User: The target is the bacillithiol system redox-active protein YtxJ from Flavobacteriaceae, and the binder is a nanobody.

Target sequence: MGVFGNMFKKSSGQKKEEVKQNNINWIPLKTVDQIKAVTKRSHNKPVGIFKHSTRCAISKTVIKNFDQGFPKELNEKIDIFYIDLLNYRDVSNEVGYEYQVLHQSPQFLLINKGEAVLHASHYDITQIDLEKILK

Starting nanobody: QVQLVESGGALVQPGGSLRLSCAASGRVSPNWRRRWYRQAPGKEREWVAYIFPRHLDPLYEDSVKGRFTISRDDARNTVYLQMNSLKPEDTAVYYCAAKEVDNFRREKYWGQGTQVTVSS

Predicted complex (target, then binder):
Amino acid sequence: MGVFGNMFKKSSGQKKEEVKQNNINWIPLKTVDQIKAVTKRSHNKPVGIFKHSTRCAISKTVIKNFDQGFPKELNEKIDIFYIDLLNYRDVSNEVGYEYQVLHQSPQFLLINKGEAVLHASHYDITQIDLEKILK
Amino acid sequence: QVQLVESGGALVQPGGSLRLSCAASGRVSPNWRRRWYRQAPGKEREWVAYIFPRHLDPLYEDSVKGRFTISRDDARNTVYLQMNSLKPEDTAVYYCAAKEVDNFRREKYWGQGTQVTVSS
């Protein structure tokens, strides 16, 4: 009855997850060099950076709630990057260095004109009124 | 105490070149962010060039890219802005700024500026 695990070990090299509809057009931030792109873009329109830990229950809840509460039309007014903290800690450290924000997990930073103009951590992230800030 | 002093501003003809210097004193070190800004008459101060302390090539505002080069001499604690192919729209007071990164200080230091005028 419960031996499906053995039958699928050979053929389960495929790591498929269901594609969920996301309100945010998330951009992965995987290299330190991409910080130049964040800084440059921030002179044309605000840029968000979301630090996310895939092993942290708070981080999973916060990113889900942040995405669900995000109006899709705001994707035209802000580019939002995410950092996978498990795999890209060096990128997370350099973001903290560049924008002068002490690291927290989860954390959201709003970058404008090359500076962090707002940051929030943990459950405070879900309380940011981006529509008001981006007007 | 931190002090930034810009120098090298001058009157030049269109197509000319200038090299600006920003000498730093006090506890400024190579790991500080150093940046150039400019302010044209009647306009807000705007960024020109960023030099990053670690890992990254310099970043330039689009209107100066390919004409301006930011560099530094750590031994002299000085940052430079080489300006080539100058245009009348480059006329401004040029400021350098420095910000300490590695201890999360939020203070940003400014020089007093150096005037660049590009005119016939």

What is the site like?

Expert: It spans helical residues, including K36, T39, K40, H43, E94, Y97 and E98, a loop carrying Q100, V101 and L102, and the strand residues E115 and A116. All structures and effects on binding here come from computed models of the complex, not from measurement. Numbering runs sequentially along each chain, without an antibody scheme.

User: What happens if the nanobody gets R to G at position 33 in CDR1 and R to W at position 54 in CDR2?

Expert: The starting design has no reliable placement on the target, so neither arginine has known partners. The mutant ranks worse and is dropped. Its placement is also uncertain, leaving no contacts to explain the result.

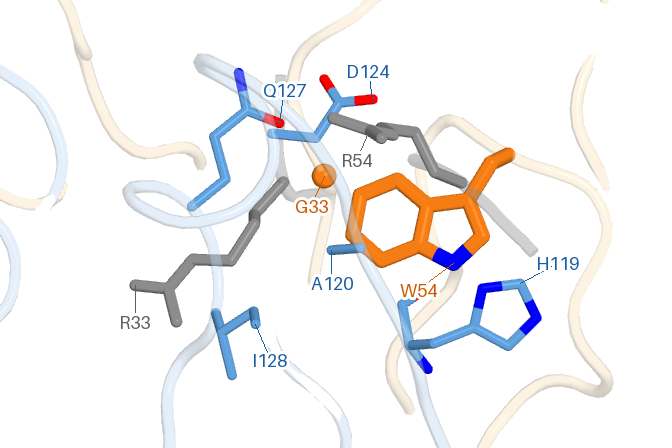
R to G at 33 and R to W at 54 are overlaid near target H119, D124 and Q127, with old side chains gray, new ones orange and target residues blue. Here and below, any dashes link polar atoms that lie close in one sampled model; the text counts only contacts that most of the models share.

User: And R to K at position 106, in CDR3?

Expert: This arginine's contacts are likewise unknown. Predicted binding is about the same, so the starting design stays. The lysine preserves the charge and finds no consistent partner.

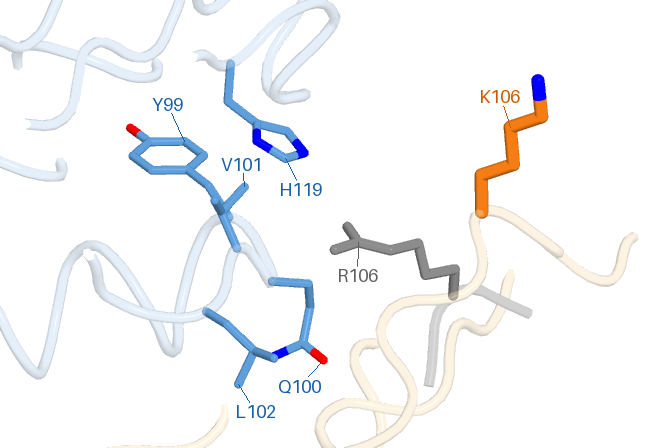
R to K at 106 is shown with target Y99, Q100, V101 and L102.

User: What about E to A at position 100 together with R to K at position 106?

Expert: Neither original CDR3 residue has a dependable contact. The pair is predicted to boost binding and becomes the best design so far. A100 grazes target Q100, and K106 hydrogen-bonds to that glutamine's backbone. Since the lysine alone is neutral, the alanine appears decisive, perhaps because a small, uncharged residue lets CDR3 settle against the target loop.

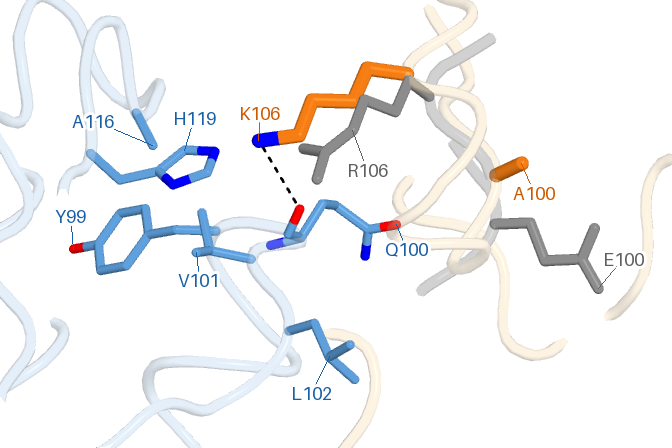
E to A at 100 and R to K at 106 appear with target Q100, V101 and A116.

User: Suppose we add F to W at position 52, H to T at position 55 and V to N at position 101?

Expert: In CDR2, F52 rests against target K36 and E98, while H55 has no regular partner. In CDR3, V101 lies on target Y97. Predicted binding is far weaker, and the changes are discarded. The nanobody loses its defined placement, but this mutant cannot show which change is responsible.

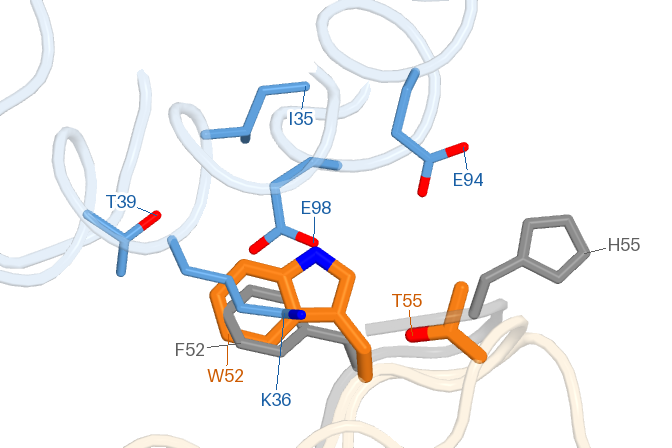
F to W at 52 and H to T at 55 are drawn with target K36, T39, E94 and E98.

User: What does F to W at position 52 do alone?

Expert: It replaces the ring lying against target K36 and E98. The calculation strongly disfavors it, so F52 stays. This change suffices to unsettle the complex, possibly because the larger ring is harder to seat against the helices.

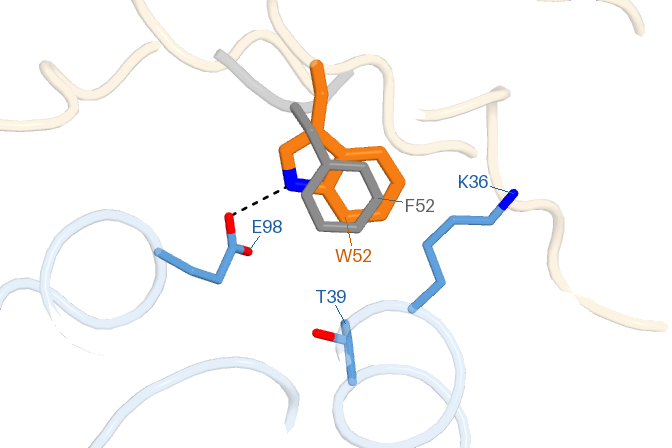
F to W at 52 is shown with target K36, T39 and E98.

User: How about P to T at position 58, K to L at position 99 and V to N at position 101?

Expert: P58 in CDR2 brushes target K36. In CDR3, K99 forms a salt bridge with target E115, and V101 contacts target Y97. This mutant ranks better, and all three changes carry forward.

T58 and L99 touch their predecessors' partners lightly, while N101 nestles against target Q100 and hydrogen-bonds to it. Elsewhere, binder W47 meets target K40, and binder D57 meets target K36 while approaching the like-charged D33. Binder R33 and R35 lose salt bridges to target E115, and binder L56 leaves target V32. The new hydrogen bond may help, but no change can be credited individually.

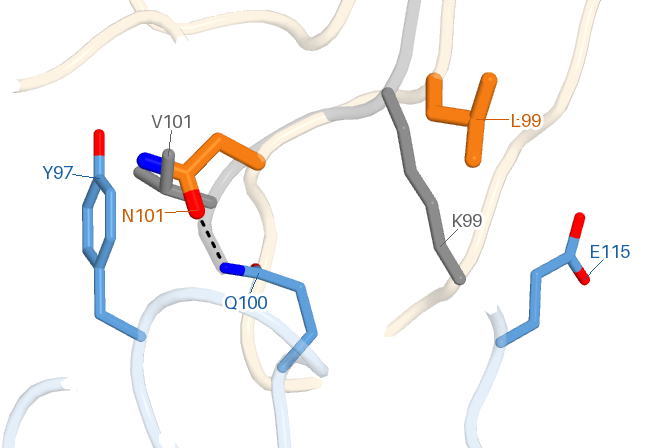
K to L at 99 and V to N at 101 appear with target Y97, Q100 and E115.

User: What follows from W to Y at position 32 plus F to W at position 52?

Expert: W32 in CDR1 has no stable target contact, and F52 still leans on target K36 and E98. The combination is predicted to be very harmful and is dropped. No reliable arrangement emerges, echoing the earlier W52 mutants.

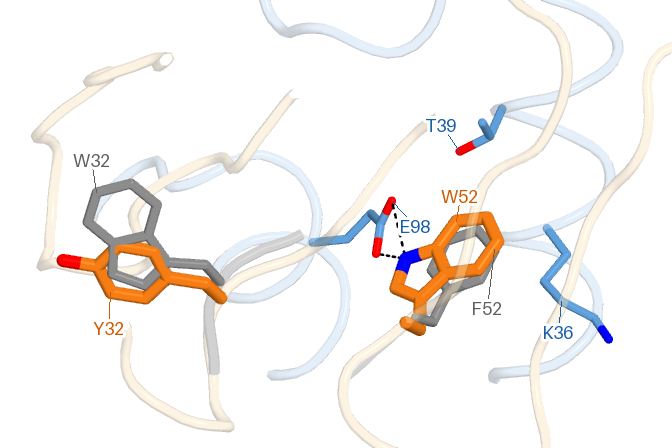
W to Y at 32 and F to W at 52 are shown with target K36, T39 and E98.

User: And W to Y at position 32 by itself?

Expert: The tryptophan does not consistently reach the target. Replacing it is predicted to diminish binding, so it stays. The tyrosine has no steady partner either, so direct contacts do not explain the loss.

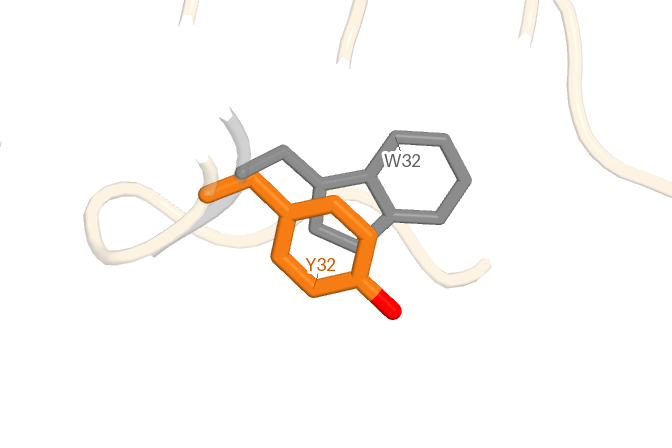
W to Y at 32 is shown, with no target residue near enough to draw.

User: What if W to Y at position 32 and F to W at position 52 come with R to E at position 105?

Expert: Only F52 has regular partners, target K36 and E98; W32 and the CDR3 residue R105 have none. The mutant ranks far worse and is set aside. Its placement is uncertain, as with the first two changes alone, so reversing the charge offers no evident rescue.

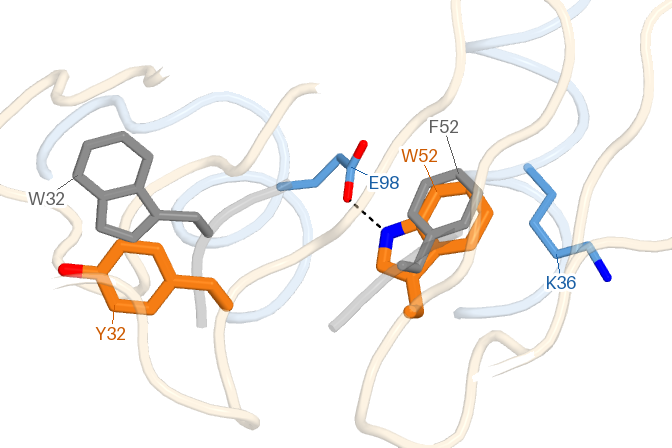
W to Y at 32 and F to W at 52 appear with target K36 and E98.

User: How does K to V at position 106 fare?

Expert: K106 lies along target Q100 and hydrogen-bonds to the backbone of target A116. With valine, predicted binding is much weaker, so lysine remains. The complex becomes poorly defined, plausibly because valine has neither the reach nor the amino group for that bond.

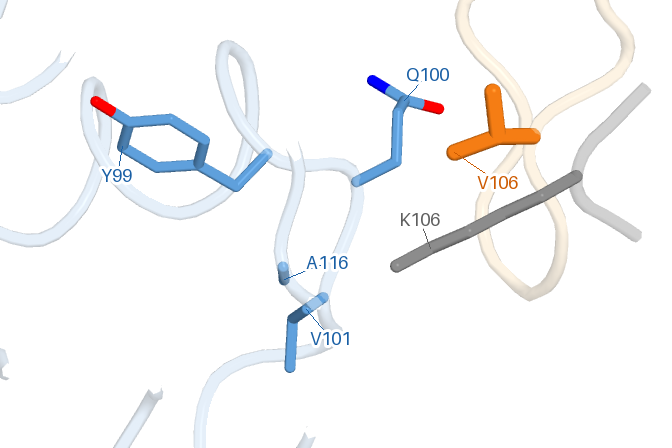
K to V at 106 is drawn with target Y99, Q100, V101 and A116.

User: Consider W to Y at position 32, R to M at position 34 and F to W at position 52.

Expert: The CDR1 residues W32 and R34 lack steady partners, while F52 sits against target K36 and E98. The calculation disfavors this mutant, and it is not kept. Y32 and M34 remain unengaged, but W52 retains both contacts and adds a hydrogen bond to target E98. Meanwhile, binder R33 and R35 lose hydrogen bonds to the backbones of target E98 and G114, and binder R54 comes off target E94. Tryptophan can apparently fit, though perhaps at its neighbors' expense.

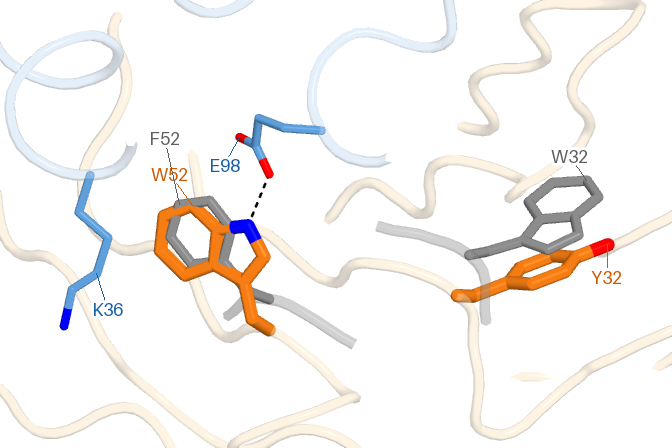
Target K36 and E98 accompany W to Y at 32 and F to W at 52.

User: What about A to Y at position 100 with N to H at position 101?

Expert: A100 skims target Q100, and N101 both presses on it and hydrogen-bonds to it. The pair ranks worse and is dropped. Y100 finds no consistent partner, and H101 keeps the contact without the bond. Either the missing bond or the added bulk could be responsible.

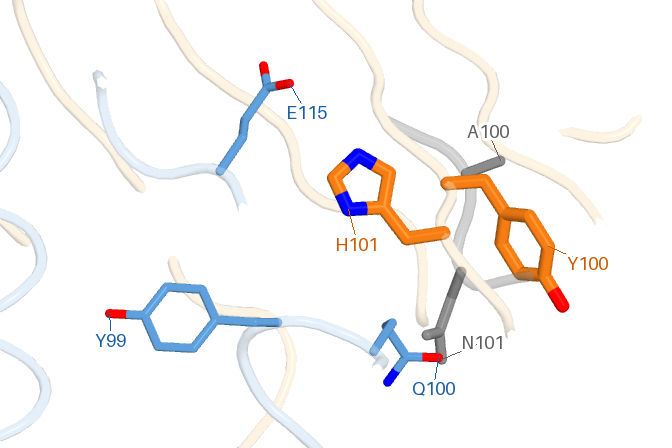
A to Y at 100 and N to H at 101 are overlaid near target Y99, Q100 and E115.

User: And D to S at position 57?

Expert: This CDR2 aspartate contacts target K36 and sits near the negatively charged target D33. The change is predicted to be helpful and joins the best design so far. S57 only brushes K36, and binder F104 gains a backbone hydrogen bond to target Q100. Relief of repulsion between the aspartates is a likely reason.

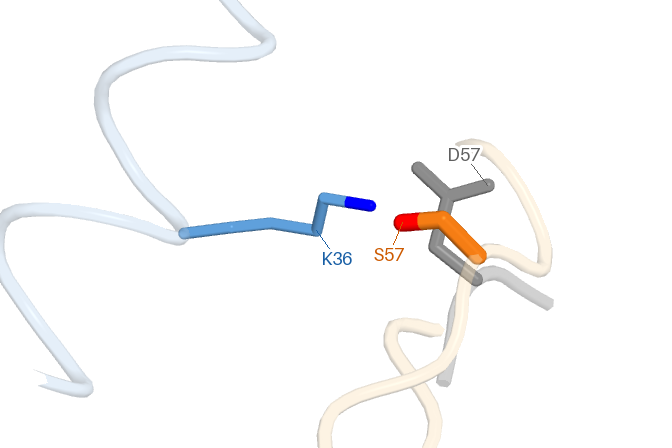
D to S at 57 is shown with target K36.

User: What comes of Y to T at position 50 and A to K at position 100?

Expert: Y50 in CDR2 rests on target T39 and hydrogen-bonds to target H43, while A100 just reaches target Q100. Predicted binding falls sharply, so neither change is kept. The nanobody cannot be placed reliably. Threonine may be too short to replace the tyrosine, or lysine may crowd CDR3.

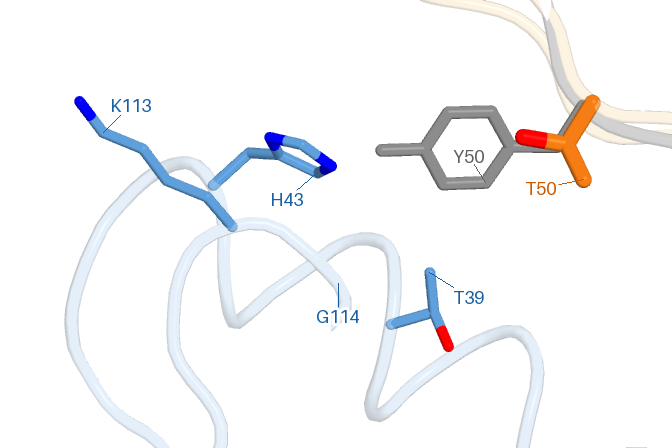
Y to T at 50 is overlaid near target T39, H43, K113 and G114.

User: How about A to H at position 100?

Expert: The alanine makes only glancing contact with target Q100. Histidine ranks worse, so alanine stays. H100 touches that glutamine just as lightly, but binder N101 and F104 lose their hydrogen bonds to it, and F104 stops resting on it. This suggests that a small residue here lets its neighbors engage.

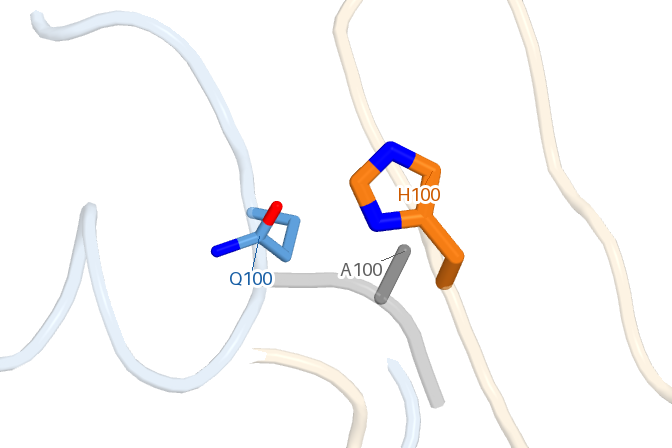
A to H at 100 appears with target Q100.

User: What does F to E at position 104 do?

Expert: F104 in CDR3 covers target Q100, V101 and L102, with a backbone hydrogen bond to Q100. The change is predicted to be harmful and is discarded. Glutamate holds no steady contact, probably because a charged group suits the nonpolar valine and leucine poorly.

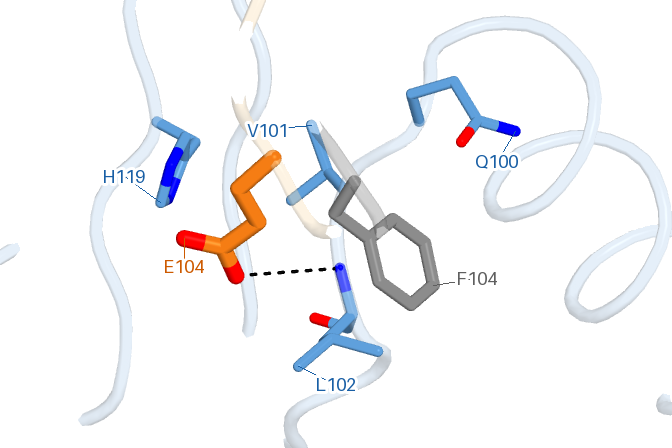
F to E at 104 is overlaid near target Q100, V101, L102 and H119.

User: And H to T at position 55?

Expert: H55 now lies against target V32. Predicted binding is stronger with threonine, which carries forward. T55 scarcely reaches V32, so the contacts do not explain the gain. Its earlier appearance alongside W52 shows that a poorly ranked combination need not condemn each change in it.

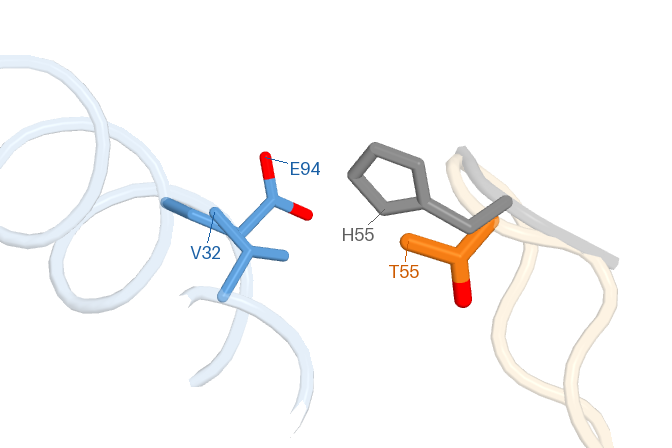
H to T at 55 is drawn with target V32 and E94.

User: How does W to Y at position 32 fare in this background?

Expert: W32 still has no regular target partner. The mutant again ranks worse and is dropped. Y32 is also unengaged, while binder F104 loses its backbone hydrogen bond to target Q100 and its packing against target Q100 and V101. The tryptophan may therefore support CDR3 indirectly.

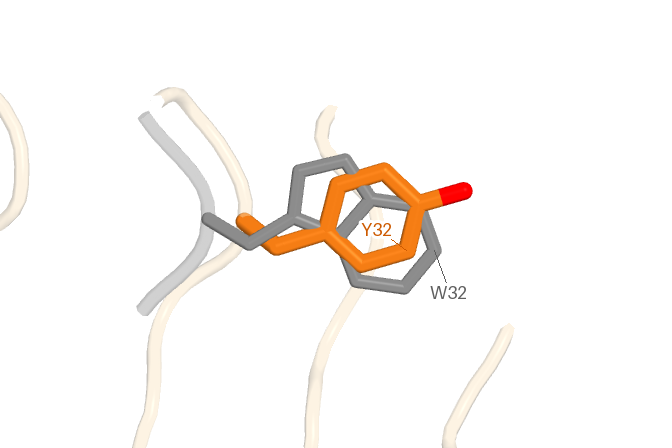
W to Y at 32 appears with no target residue in drawing range.

User: Which design is best overall?

Expert: It combines H to T at position 55, D to S at 57, P to T at 58, K to L at 99, E to A at 100, V to N at 101 and R to K at 106. It ranks far better than the start, with moderate confidence in its predicted interface.

Final sequence: QVQLVESGGALVQPGGSLRLSCAASGRVSPNWRRRWYRQAPGKEREWVAYIFPRTLSTLYEDSVKGRFTISRDDARNTVYLQMNSLKPEDTAVYYCAALANDNFRKEKYWGQGTQVTVSS

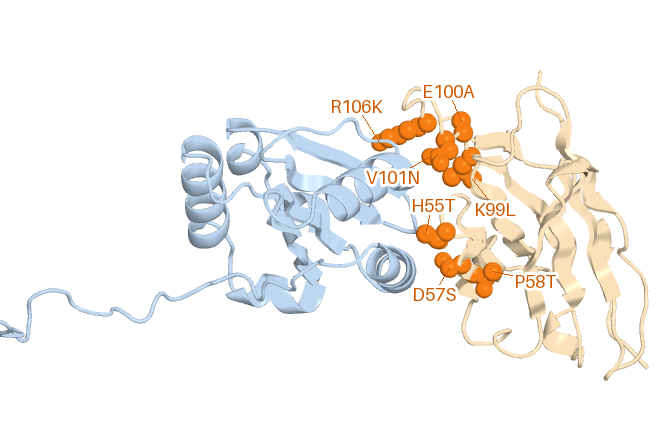
The whole complex shows the target in pale blue and the nanobody in pale orange, with side chains that differ from the start as orange spheres.

User: What does this target want from a binder?

Expert: The predictions favor a CDR3 gathered around target Q100. That means a small residue at binder position 100, a hydrogen-bonding asparagine at 101, an aromatic ring at 104 covering target Y97, V101 and L102, and a lysine at 106 reaching the backbone of target A116.

Against the helices, they favor phenylalanine at binder position 52, on target K36, T39 and E98, with small neutral residues at 55 and 57. Binder Y50 contacts target T39 and H43, though it is never changed alone.

Other modelled contacts are not individually tested. Binder R35, R54 and K108 form salt bridges with target E98, E94 and E115, respectively, and binder R33 hydrogen-bonds to the backbone of E98. Binder D62 pairs with target K40, although binder K65 puts a like charge nearby. Binder W47, L59 and L99 add packing.

The predictions disfavor extra bulk at binder positions 52 and 100, negative charge at 57 and 104, valine at 106, and tyrosine in place of W32, even though that tryptophan makes no steady contact with the target.